Substitutions in a minibinder directed at ribosomal protein bL17

The binder covered a surface of large ribosomal subunit protein bL17, from Desulforudis audaxviator, formed by an N-terminal loop and several helices, where many basic side chains lie among hydrophobic ones.

Target sequence: MGYRRLGLRSDHRRAMLRNMVTSLIKEERITTTETRAKEVRSIAEKMVTLAKRGDLAARRQVSEYLFDEEAAKKLFNTVAARYKDRPGGYTRIVKVGFRRGDAAPMVILELV

Starting sequence of the 70-residue binder: DEELISQLEQLKEALEEMAEEVEDEEIRERLENTAELAEKALESGEEADLMFAFDIAKGAYERVMPMMEQ

Predicted structure:
């Protein structure tokens, strides 16, 4: 088995989602399209669940996804503690209108 | 998404094979945990799960693969 045989390619969409998840953790709110917010929400809630678990495996998985060290520290030290008694639903989506040009539905995705 | 699923399956299999060969227990556990994450994402089939697992699996693969070539 060689790594070249897998043909793994960068995907601009995956990179954008990773950056948005990072921004959500750092800023606690982001503005984006409704479709994108739903994808980011799904990943962000998994990240919070991992951080609440807090063991070595969770920290390693988070480090493979969040390249920003400050975002990872905040996730484990602040965000997880904030939601320790909440079983899920760590984010909300608030509709804020439509983008000019293509009328895409725009929302704020934020930590609750 | 068929391509994402196929690539994640290949990554999962590669991680499992690497886990069988590696002697370091800590590295083996890391590979096994990552393969399990990939398996759960493949079972759910949700695109966000697949993309999340793919990024984590790719990172683990790229970190460990050069170590096994030595």
């Amino acid at each position: 088995m060689g790594y070249r045989r897998l043909g793994l390619r960068s995907d601009h969409r995956r990179a954008m989602l990773r950056n948005m998840v990072t921004s959500l953790i750092k800023e606690e709110r982001i503005t984006t399209t409704e479709t994108r917010a739903k994808e980011v929400r799904s990943i962000a809630e998994k990240m919070v669940t991992l951080a609440k678990r807090g063991d070595l495996a969770a920290r390693r998985q988070v480090s493979e996804y969040l390249f920003d060290e400050e975002a990872a520290k905040k996730l484990f030290n602040t965000v997880a503690a904030r939601y320790k008694d909440r079983p899920g639903g760590y984010t909300r989506i608030v509709k804020v209108g439509f983008r000019r040009g293509d009328a895409a539905p725009m929302v704020i995705l934020e930590l609750v | 998404d068929e391509e994402l699923i196929s690539q994640l399956e290949q990554l999962k299999e590669a991680l499992e094979e690497m886990a069988e060969e590696v002697e370091d227990e800590e590295i083996r556990e890391r590979l096994e945990n990552t393969a399990e994450l990939a398996e759960k994402a493949l079972e759910s089939g949700e695109e966000a799960d697949l993309m999340f697992a793919f990024d984590i699996a790719k990172g683990a693969y790229e970190r460990v693969m050069p170590m096994m070539e030595q």

All structures and outcomes described here were predicted by a model, and none was measured. Each candidate was built on and compared with the baseline, the best design up to that point.

(1) R30F replaced a helix 2 arginine that formed a salt bridge with target E64 but lay against the like-charged target R60. Predicted target engagement was greatly reduced. No reliable binding arrangement emerged, so the lost salt bridge was only a possible cause.

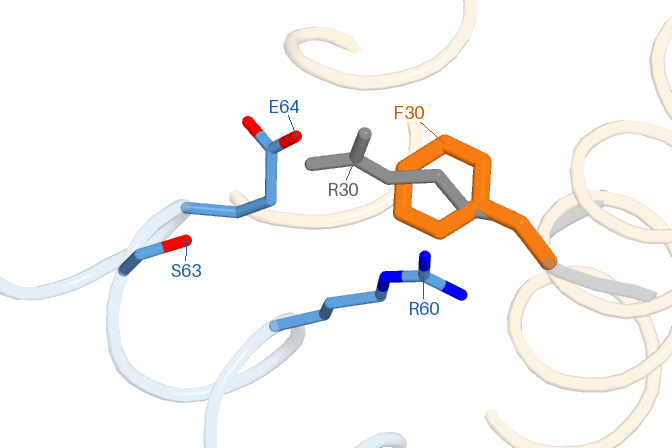
R30F overlaid on the baseline pose near target R60 and E64, with the old side chain gray, the new one orange and target residues blue. Here and below, any dashes link polar atoms that lie close in one sampled model; the discussion ignores those that don't recur across predictions.

(2) I56Y altered a helix 3 isoleucine resting on target Q61 and E64. The modelled affinity trailed far behind the baseline's. The binder could not be placed with confidence, perhaps because tyrosine was too bulky for this site.

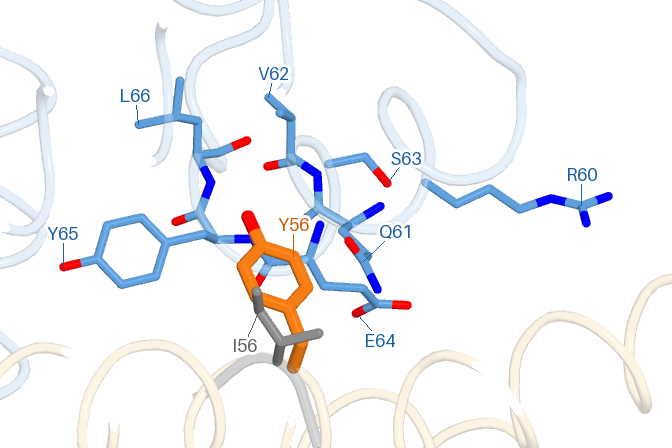
I56Y overlaid on the baseline pose near target Q61, E64 and Y65.

(3) R30V and A48S changed the arginine beside target R60 and E64 and a helix 3 alanine that grazed target S42 and I43. With these substitutions, predicted affinity fell. The pose was uncertain, and neither could be blamed individually.

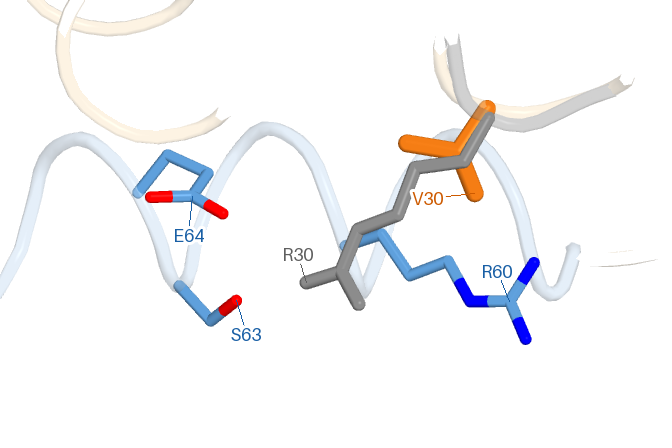
R30V overlaid on the baseline pose near target R60, S63 and E64.

(4) I27T changed a helix 2 residue without a persistent target contact, while I56V shortened the side chain against target Q61 and E64. Grafting them onto the baseline improved its predicted grip, and both were carried forward. V56 kept its partners and T27 still had none, but the binder shifted, bringing its Q7 against target L8 and its L37 and F52 against target Q61. The smaller valine may have allowed better seating, although its contribution was not isolated.

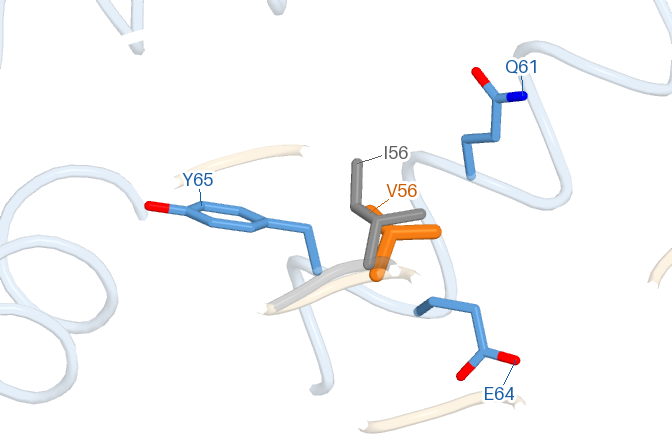
I56V beside target Q61, E64 and Y65.

(5) M65W replaced a methionine late in helix 3 that touched target Y3 and R5. Computed engagement was comparable to that of the baseline, which was retained. Tryptophan contacted only target Y3, suggesting that extra bulk offered little here.

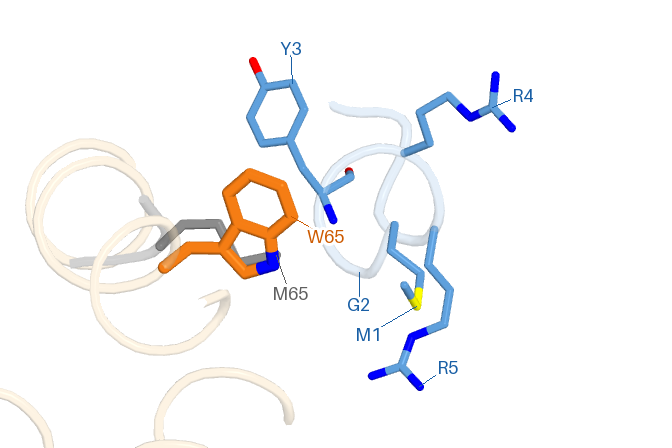
M65W beside target residues M1 to R5.

(6) R30F and M65L together replaced the arginine at target R60 and E64 and the methionine at target Y3 and R5. The predicted affinity exceeded the baseline's, and both were adopted. F30 lay against target R60 and Q61, and L65 against target Y3. Binder E26 traded its salt bridge with target R60 for contact with target L56, and the backbone of binder N33 hydrogen-bonded to target Q61. Relief of charge repulsion may have helped, but since R30F alone had fared poorly, any benefit presumably depended on M65L or the substitutions of candidate 4.

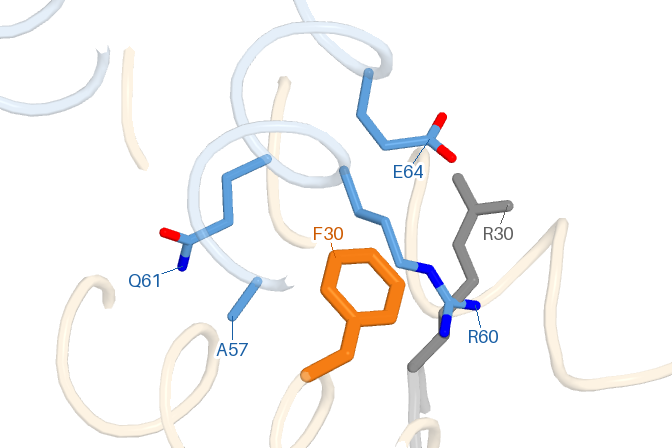
R30F beside target A57, R60, Q61 and E64.

(7) T27Q changed a threonine that skimmed target R60, and D55Y a helix 3 aspartate that formed salt bridges with target R14 and R18 and touched target Y65. Expected affinity fell sharply. Q27 hydrogen-bonded to target R60, and Y55 to target S10 and the A15 backbone, but these bonds apparently could not replace the salt bridges.

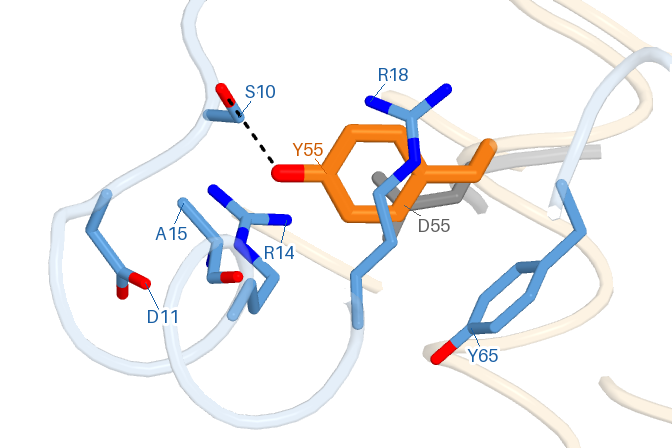
D55Y among target S10, R14, A15, R18 and Y65.

(8) L11K replaced a helix 1 leucine lying on target L6 and L8, and G59Y a helix 3 glycine in marginal contact with target E64. The pair greatly loosened the modelled grip. No dependable pose was found; a charge beside the target leucines or crowding by the ring could have been responsible.

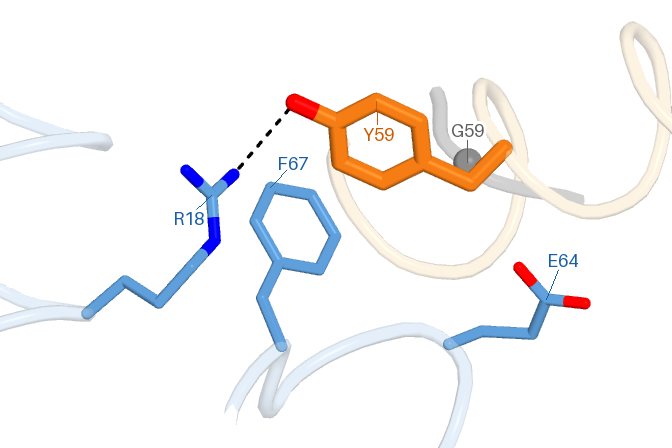
G59Y near target R18, E64 and F67.

(9) F30D and D55L replaced the ring on target R60 and Q61 and the aspartate paired with target R14 and R18. Predicted engagement was much reduced. D30 sat near the like-charged target E64, while L55 touched target R18 and Y65 without salt bridges, so both changes plausibly carried an electrostatic cost.

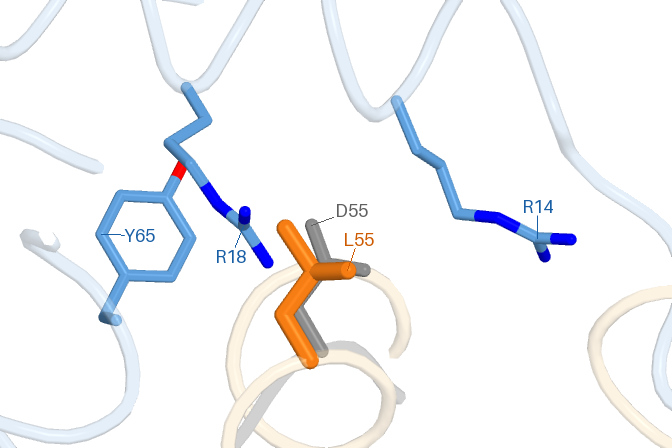
D55L beside target R14, R18 and Y65.

(10) L11Y and T34L altered the leucine on target L6 and L8 and a helix 2 threonine hydrogen-bonded to target Q61. The computed affinity lagged far behind the baseline's. Y11 kept only target L6, and L34 met target Q61 without the hydrogen bond. Either loss may have mattered.

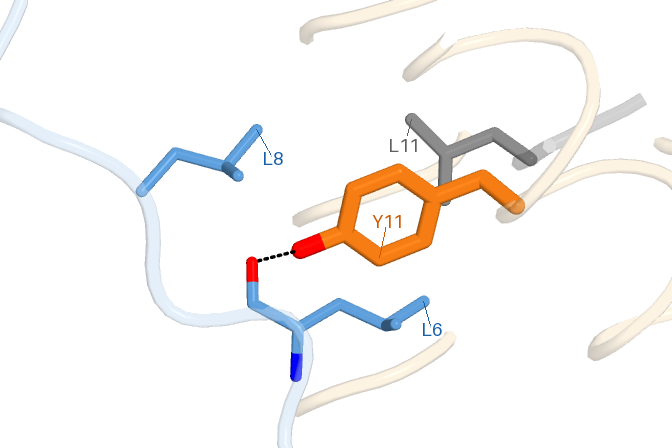
L11Y beside target L6 and L8.

(11) E47D and R63K modified two helix 3 residues, the first paired with target R13 near target E39, the second paired with target E64. Predicted affinity dropped steeply. With no trustworthy pose, the cause remained open, but as both charges were preserved, side-chain reach or shape probably counted.

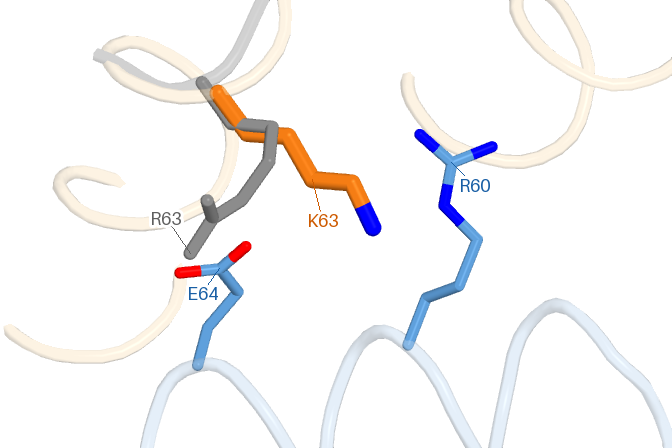
R63K overlaid on the baseline pose near target R60 and E64.

(12) M51Q and F54Y changed a helix 3 methionine spanning target R13, R14 and L17 and a phenylalanine against target L8 and R14. Introducing them loosened the predicted grip. Y54 kept its partners, but Q51 retained only target R14, and the pose shifted, with binder L11 leaving target L6 and L8. Glutamine may have been too polar for this patch, though the tyrosine could also have contributed.

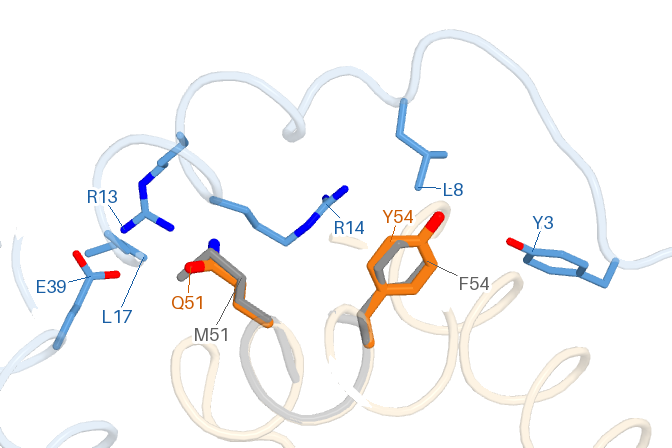
M51Q and F54Y near target L8, R13, R14 and L17.

(13) M51F replaced the same methionine on target R13, R14 and L17, while K58A truncated a helix 3 lysine lying along target L8. Modelled engagement was reduced. F51 preserved the methionine's contacts, but A58 scarcely reached target L8, and binder L11 lost it too. Poorer coverage of that leucine was one plausible explanation.

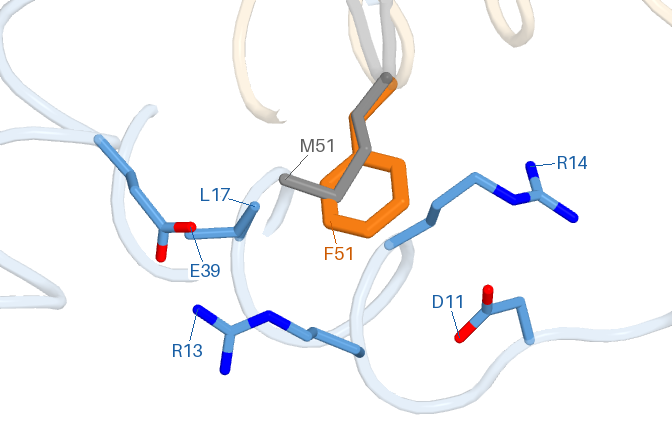
M51F beside target R13, R14 and L17.

(14) D55I alone replaced the aspartate that bridged target R14 and R18 beside target Y65. The predicted affinity was far below the baseline's. Isoleucine still touched these residues but could form no salt bridges. Consistent with the tyrosine and leucine candidates, this implied that the position needed its negative charge.

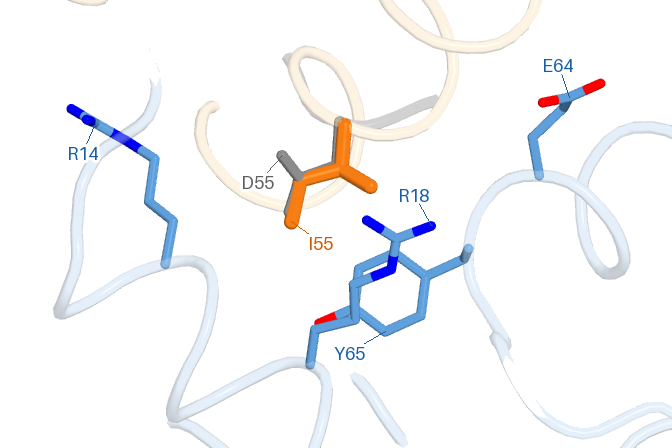
D55I beside target R14, R18, E64 and Y65.

(15) E29D shortened a helix 2 glutamate lying near the target's own D55. Through this substitution predicted affinity rose, and the candidate became the baseline. D29 only brushed target A57, so the shorter side chain probably eased repulsion between the acids. Elsewhere, binder Y61 and R63 gained packing against target Y3 and E64 respectively, although Y61 lost a hydrogen bond to the backbone of target R4.

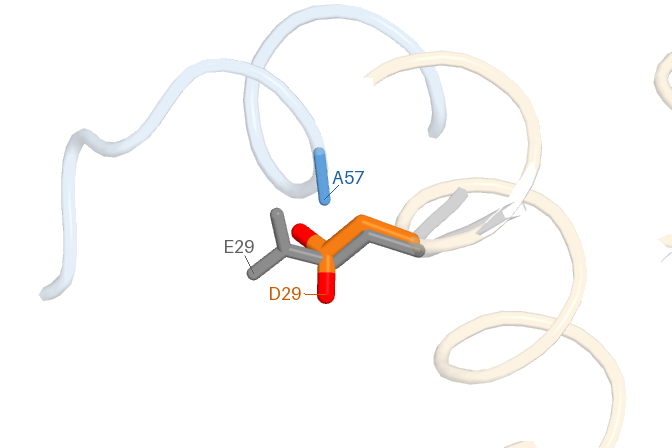
E29D near target A57.

(16) M51W placed tryptophan where methionine had spanned target R13, R14 and L17. Grafting it onto the baseline weakened the computed grip. Only the contact with target R14 survived, suggesting that the large, rigid ring fitted less well than a flexible nonpolar chain.

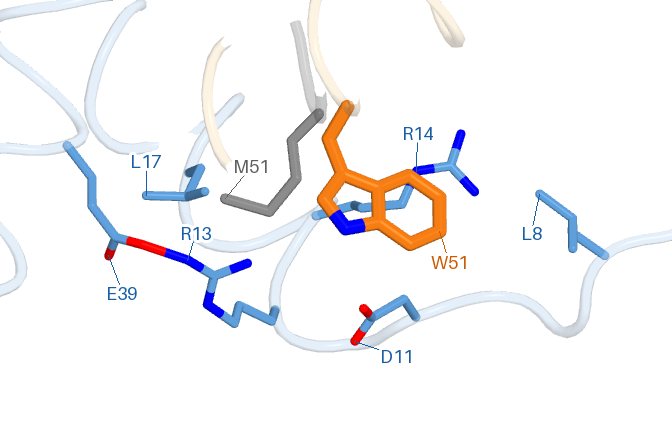
M51W near target R13, R14 and L17.

(17) F30Y changed the ring on target R60 and Q61, and F52I a helix 3 phenylalanine nestled among target I43, K46, M47 and Y65. Predicted engagement was greatly reduced. Y30 hydrogen-bonded to target E64 but left target Q61, which also lost its hydrogen bond with binder T34, and I52 did not reach target Y65. Either disruption could have accounted for the result.

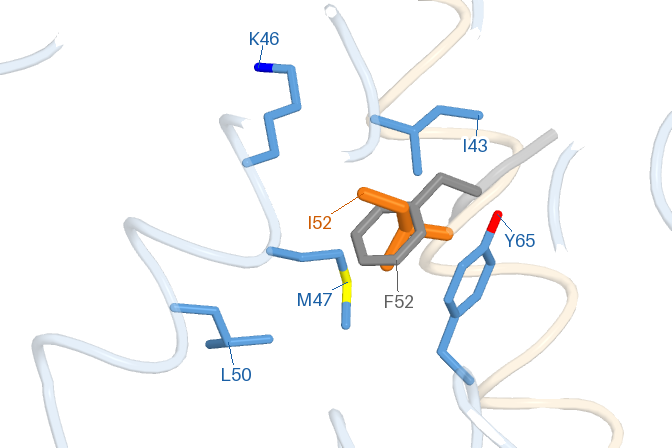
F52I among target I43, K46, M47, L50 and Y65.

The best design overall was candidate 15, which carried I27T, E29D, R30F, I56V and M65L. Its interface was modelled with confidence, and it was predicted to bind far better than the starting design.

Final sequence: DEELISQLEQLKEALEEMAEEVEDEETRDFLENTAELAEKALESGEEADLMFAFDVAKGAYERVLPMMEQ

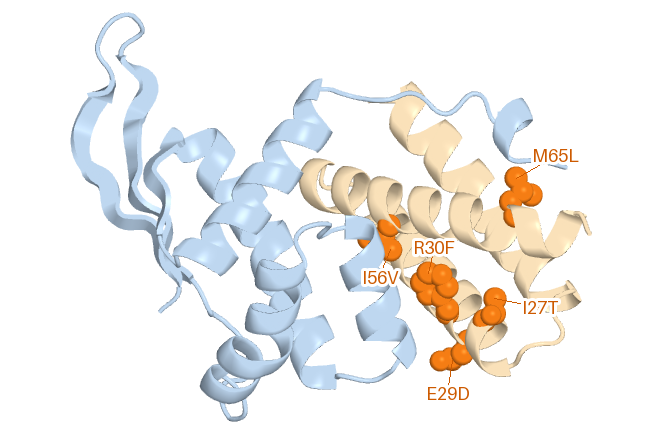
The final complex, with the target pale blue, the binder pale orange and side chains that differ from the start as orange spheres.

The predictions favored an interface carried by binder helix 3. The clearest preference was for aspartate at position 55, pairing with target R14 and R18, followed by flexible methionine at 51, across target R13, R14 and L17. On helix 2, the shorter aspartate was favored over glutamate at 29, near target D55. Paired substitutions gave more tentative support to phenylalanine at 52 in the hydrophobic patch beside target Y65, leucine at 11 and lysine at 58 covering target L8, and glutamate at 47 and arginine at 63 for salt bridges. Around target Q61, they favored compact valine at 56, hydrogen-bonding threonine at 34 and, only alongside the other retained substitutions, phenylalanine at 30. The predictions argued against removing the charge at 55, placing a large ring at 51 or 56, and assuming that a side chain of the same charge would serve equally well.